# Side-chain swaps in a minibinder against a putative archaeal adenylate kinase

The target, a putative adenylate kinase from Archaea: MKVALTGTPGTGKSTIAELVDAGFKVVHVNDLIKDGYNLGRDEERSCLIADLPKLSRYVKALKGDVILEGHTAHLLPVDTIIVLRASPTALRERLAKRGWSEAKLKENIEAEALDVILVEAMETNKKVYEIDTTYMTPMQARDAVLEAIRGTDRYRPGSVDFSEEAFL

The starting binder, 88 residues long: MSEKQIKLVDLLIDVGVELMEKQGESKSKIERFKYAMKKESKKMSDSSPEEFIKFATLLLKIVGVDVNDLGFKKARIEAIYEVFPELR

The site lies mainly on two stretches of the target. The first, from K106 to E123, is largely helical and places nonpolar L114, V116, L118, V119 and M122 among acidic E110, D115 and E123. The second runs from a loop, P157 to D161, into a helix bearing S163, E164 and F167. The binder faces them with helix 3, helix 4 and the connecting loop.

All structures and outcomes here are a model's predictions, plausible but untested by experiment. Each mutant is compared with its parent, the best design so far, and every swap is in the binder.

## 1. I53V and K61R

Problem: What follows from two conservative swaps in helix 3, I53V and K61R?

Solution: Predicted affinity decreases. In the parent, I53 rests against the target's F167, and K61 forms salt bridges with the target's D161 and E164. Valine shortens the first side chain, while arginine keeps the charge of the second but changes its shape. The mutant cannot be placed reliably on the target, so its contacts are unknown, and either swap could be responsible.

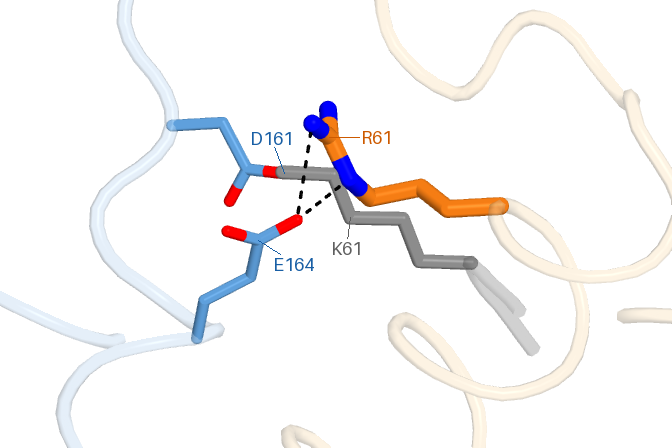
K61R near target D161 and E164, with the old side chain gray, the new one orange and the target's residues blue. In every panel, a dashed line is a polar contact in that particular model; only those that persist from model to model count as bonds in the text.

## 2. I53E and K61R

Problem: What if K61R is paired with I53E?

Solution: This pair is also predicted to be harmful, and it yields no dependable bound structure. Glutamate would put a charge where isoleucine meets the ring of target F167, which may be costly. Because K61R is present again, the two effects cannot be separated.

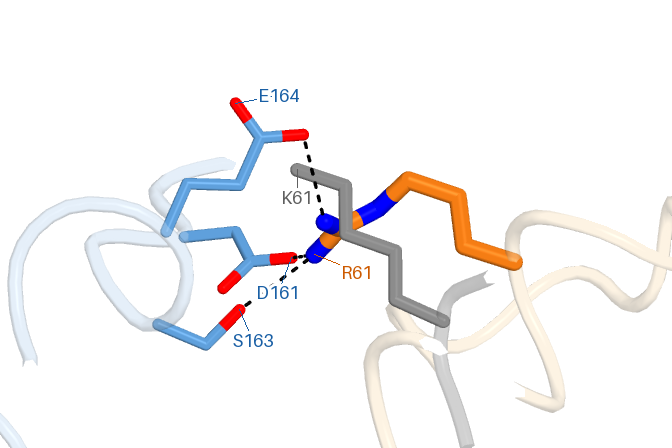
K61R beside target D161, S163 and E164.

## 3. E50D and K61I

Problem: How does helix 3 respond to E50D with K61I?

Solution: Predicted affinity falls, and the binding arrangement becomes uncertain. The parent's E50 lies near a like charge, target E110, and aspartate remains negative. Isoleucine cannot make the salt bridges of K61 to target D161 and E164, a plausible cause that this pair does not isolate.

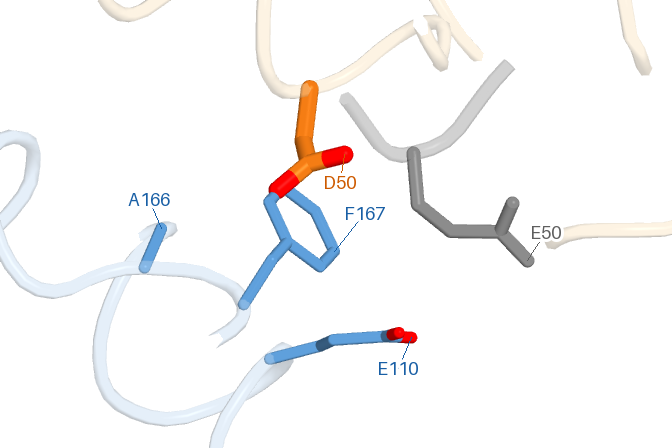
E50D, with the mutant laid onto the parent's pose, near target E110, A166 and F167.

## 4. L70F and I77Y

Problem: What do the aromatic swaps L70F and I77Y do in helix 4?

Solution: Together they are predicted to be harmful. The parent's L70 touches target M122 and G158, while its I77 sits on target L114, V116 and V119. One or both rings may be too bulky for these surfaces, although there is no trustworthy model of the complex to confirm it.

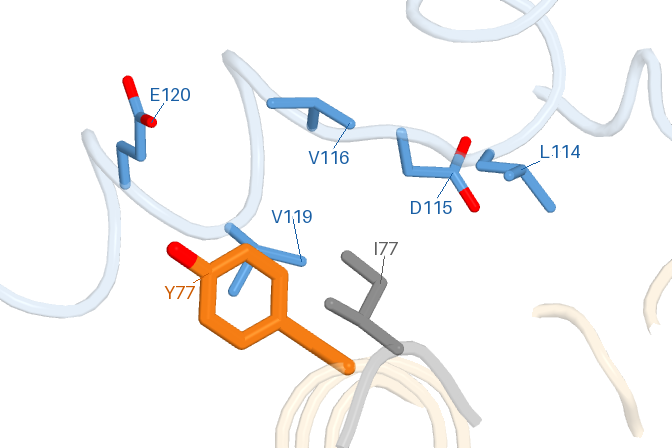
I77Y among target L114, D115, V116, V119 and E120.

## 5. I53M

Problem: What is the effect of I53M alone?

Solution: The swap decreases predicted affinity and leaves the binder without a clear placement. Methionine is nonpolar like isoleucine, but unbranched and more flexible. In this parent, where position 53 meets target F167, nonpolar character alone seems insufficient.

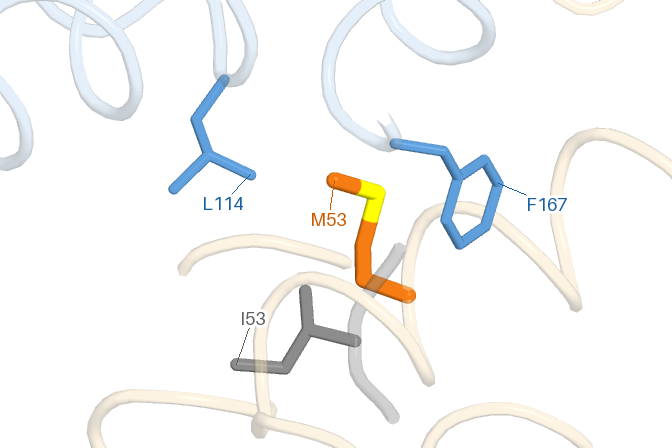
I53M next to target L114 and F167.

## 6. I53R and Y81Q

Problem: How does I53R in helix 3 fare alongside Y81Q in helix 4?

Solution: Predicted affinity goes down. Arginine brings a long, charged side chain to the nonpolar contact with target F167, and glutamine replaces a ring that only grazes target V116. The first looks more disruptive, but with paired swaps and no reliable complex, that remains an inference.

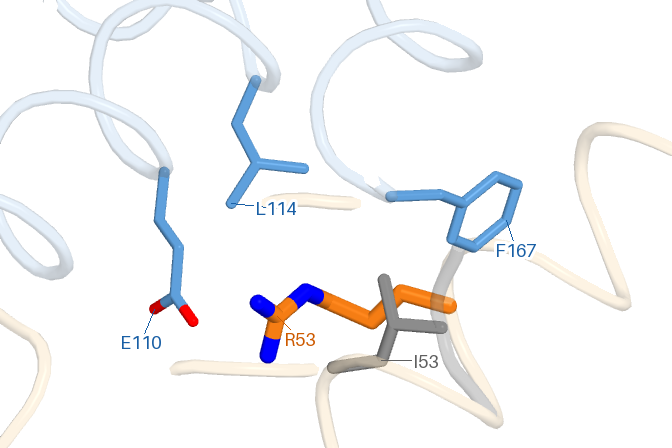
I53R near target E110, L114 and F167.

## 7. K54L and I80M

Problem: What happens with K54L in helix 3 and I80M in helix 4?

Solution: Predicted affinity increases greatly. Where K54 leans on target F167, L54 nestles among target A113, L114, S163 and F167, joining both stretches of the site. M80, by contrast, does not hold the contact that I80 makes with target L114.

Nearby, binder E50 now touches target L114, binder E51 forms a salt bridge with target K106 while nearing the like charge of E110, and binder I53 leaves target F167. Burying leucine in a largely nonpolar patch probably explains the gain, though neither swap is tested alone. Both are carried forward.

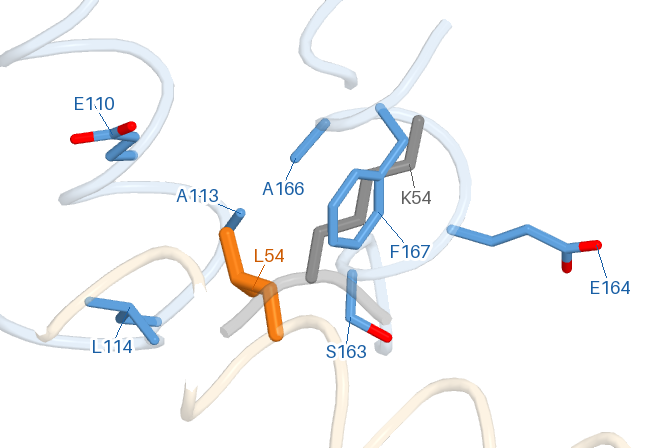
K54L with target E110, A113, L114, S163, E164, A166 and F167.

## 8. K61D

Problem: How does the new parent respond to K61D in helix 3?

Solution: The swap is predicted to be very harmful, and no convincing complex emerges. The parent's lysine pairs with target D161 and E164. Aspartate would face those acids with another negative charge, likely turning attraction into repulsion.

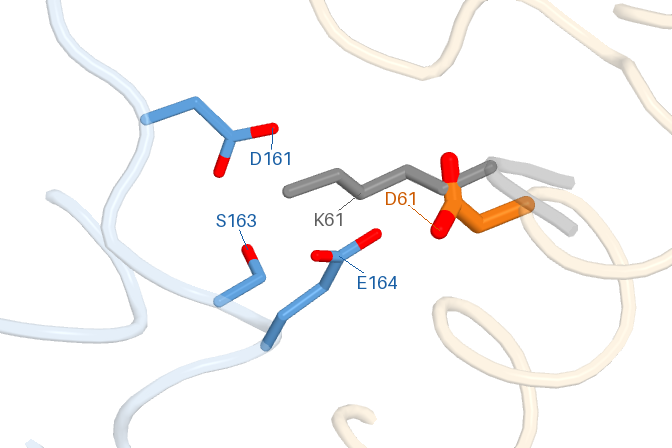
K61D beside target D161, S163 and E164.

## 9. K73I

Problem: What comes of making a helix 4 lysine nonpolar with K73I?

Solution: Predicted affinity drops sharply. The parent's K73 lies against target D115 and G158, forms a salt bridge with D115 and donates a hydrogen bond to the backbone of target V160. The mutant's placement is unresolved, but isoleucine can supply neither polar interaction, which probably accounts for the loss.

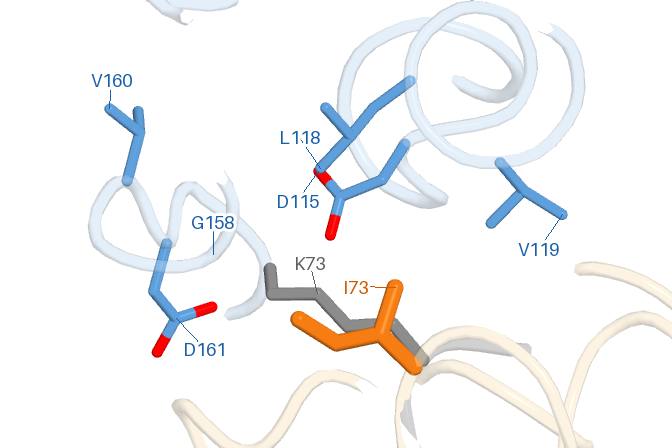
K73I among target D115, L118, V119, G158, V160 and D161.

## 10. L70K and K74M

Problem: What if L70K and K74M move a positive charge one turn along helix 4?

Solution: A large decrease in predicted affinity follows. In the parent, L70 covers target M122, P157 and G158, and K74 lies along target V119 and E123. Lysine may suit the first, largely nonpolar surface poorly, and methionine gives up a positive charge near an acid. With no settled structure for the mutant, either explanation is possible.

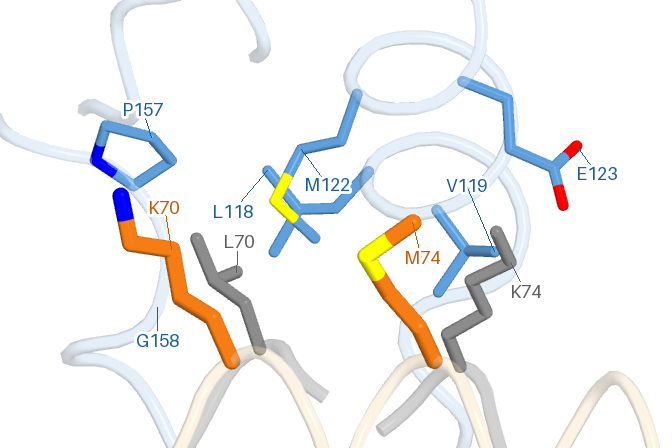
L70K and K74M with target L118, V119, M122, E123, P157 and G158.

## 11. I53T

Problem: How does a small polar side chain, introduced by I53T, fare in helix 3?

Solution: It is predicted to be helpful, and T53 joins the parent. By now I53 touches target L114 rather than F167, and threonine keeps that contact. Binder R76 and M80 also settle against target L114, and binder E50 against target E110.

Threonine is branched like isoleucine but smaller, so it may let its neighbors approach the target. The earlier swaps at 53, including the similarly sized valine, come from a parent without L54 and M80 and are not directly comparable.

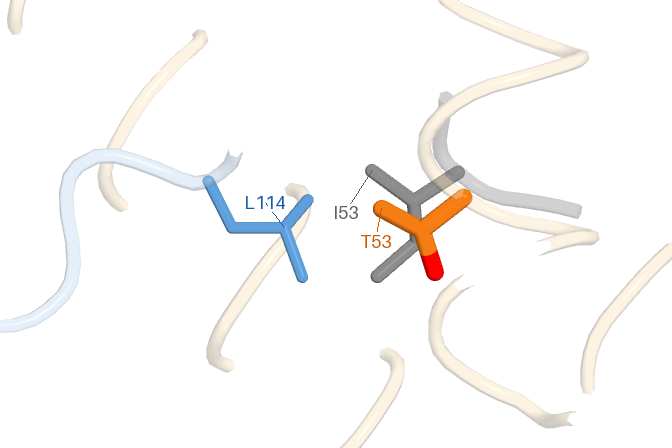
I53T next to target L114.

## 12. L70A

Problem: What does L70A do near the start of helix 4?

Solution: Predicted affinity decreases greatly. Leucine reaches target M122, P157 and G158, whereas alanine makes no lasting contact. Binder T57 also parts from target S163, binder V67 from target D161, and binder N68 loses its hydrogen bond to the backbone of target S159. Leucine's bulk therefore appears to help seat this whole region.

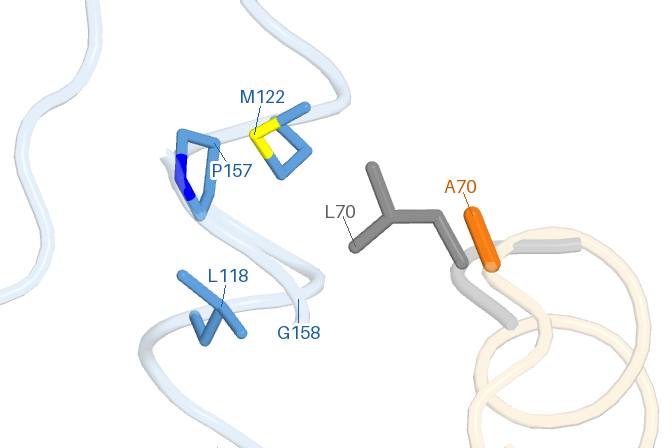
L70A near target L118, M122, P157 and G158.

## 13. K73Y and R76Y

Problem: What results from placing tyrosines on helix 4 through K73Y and R76Y?

Solution: The pair is predicted to be strongly harmful. Both parent residues form salt bridges with target D115 and hydrogen bonds to the target's backbone, K73 at V160 and R76 at A113 and L114. Tyrosine would relieve the like-charge encounter between K73 and target R85, but a neutral ring cannot replace a salt bridge. Losing the partners of D115 is a likely cause, though the bound mutant cannot be modelled with confidence.

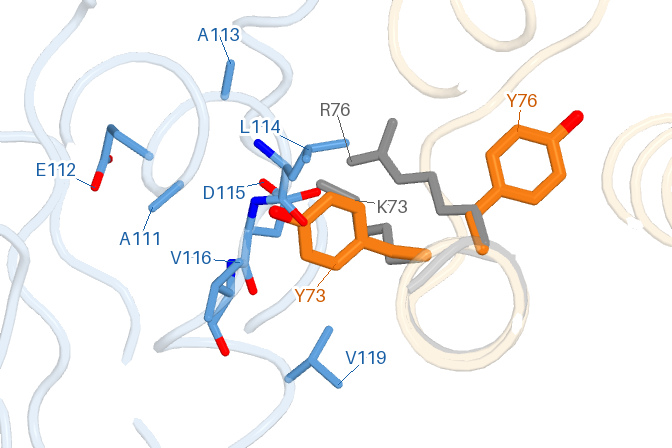
K73Y and R76Y, with the mutant laid onto the parent's pose, near target A113, L114, D115, V116 and V119.

## 14. F55E and I77L

Problem: What is the effect of F55E in helix 3 together with I77L in helix 4?

Solution: Predicted affinity increases substantially, and both swaps are kept. Position 55 only brushes target F167 before and after, and L77 rests on target V116 and V119 just as I77 does. Binder N68 even loses its hydrogen bond to the backbone of target S159, and binder L70 its contact with target M122. The contacts do not explain the gain, and neither swap can be credited alone.

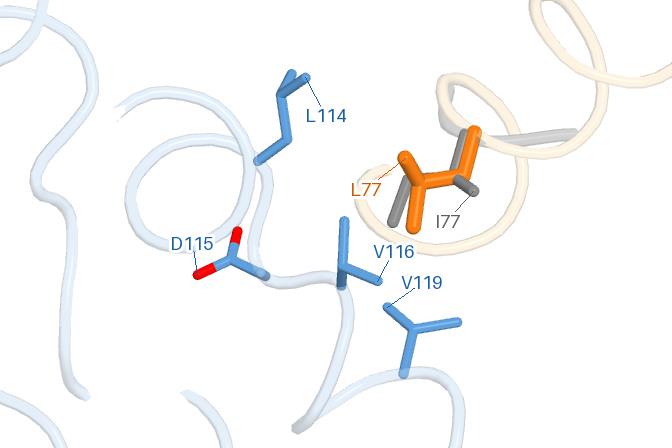
I77L among target L114, D115, V116 and V119.

## 15. E51N and E55F

Problem: What happens in helix 3 when E51N accompanies E55F, which restores the phenylalanine?

Solution: Predicted affinity decreases, so the parent stays. N51 escapes the like charge of target E110 but gives up the salt bridge to target K106, and only skims target E110 and F167. F55 now lies against target F167.

Binder N68 and L70 recover the contacts just lost and binder K73 meets target G158, while binder K61 fits less closely against target D161 and E164. The lost salt bridge, the looser K61 or the removal of E55 may outweigh the added contacts.

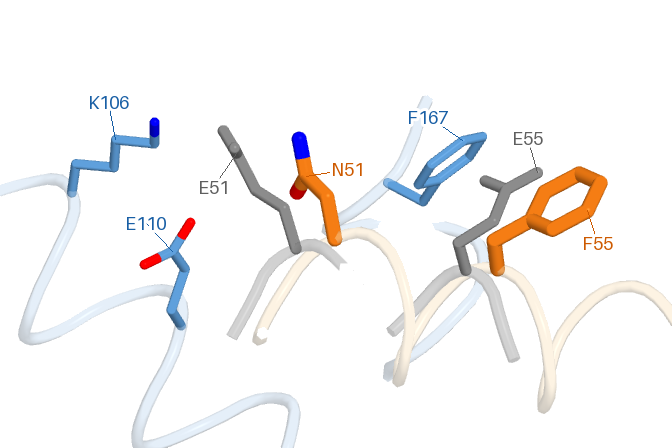
E51N and E55F with target K106, E110 and F167.

## The final design and what the target wants

The best design is mutant 14, which carries I53T, K54L, F55E, I77L and I80M. Its interface is modelled with confidence, and its predicted affinity is far above that of the start.

Its sequence: MSEKQIKLVDLLIDVGVELMEKQGESKSKIERFKYAMKKESKKMSDSSPEEFTLEATLLLKIVGVDVNDLGFKKARLEAMYEVFPELR

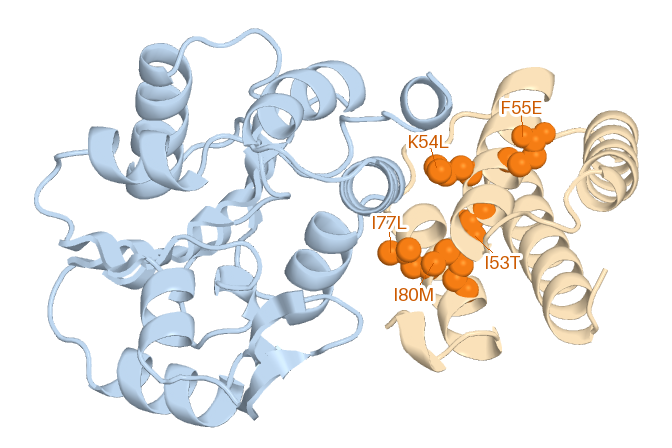
The final complex, with the target pale blue, the binder pale orange and the side chains that differ from the start as orange spheres.

The predictions favor leucine on the target's nonpolar patches: binder L54 among target A113, L114 and F167, binder L70 against target P157 and G158, and binder L77 on target V116 and V119. Once L54 and M80 are present, they also favor the small threonine at 53. The support for L54, L77, E55 and M80 comes from paired swaps, so their individual worth is less certain.

Around this packing, the predictions favor complementary charges: binder K61 for target D161 and E164, binder K73 and R76 for target D115 and the nearby backbone, binder K74 for target E123, and possibly binder E51 for target K106.

Single swaps argue most clearly against an acid at binder position 61, a nonpolar replacement at 73 and a very short side chain at 70. Paired swaps also caution against aromatic rings along the binding face of helix 4 and against moving its positive charge from 74 to 70. Overall, the predictions favor medium-sized aliphatic side chains flanked by long, positive ones that reach the target's acids.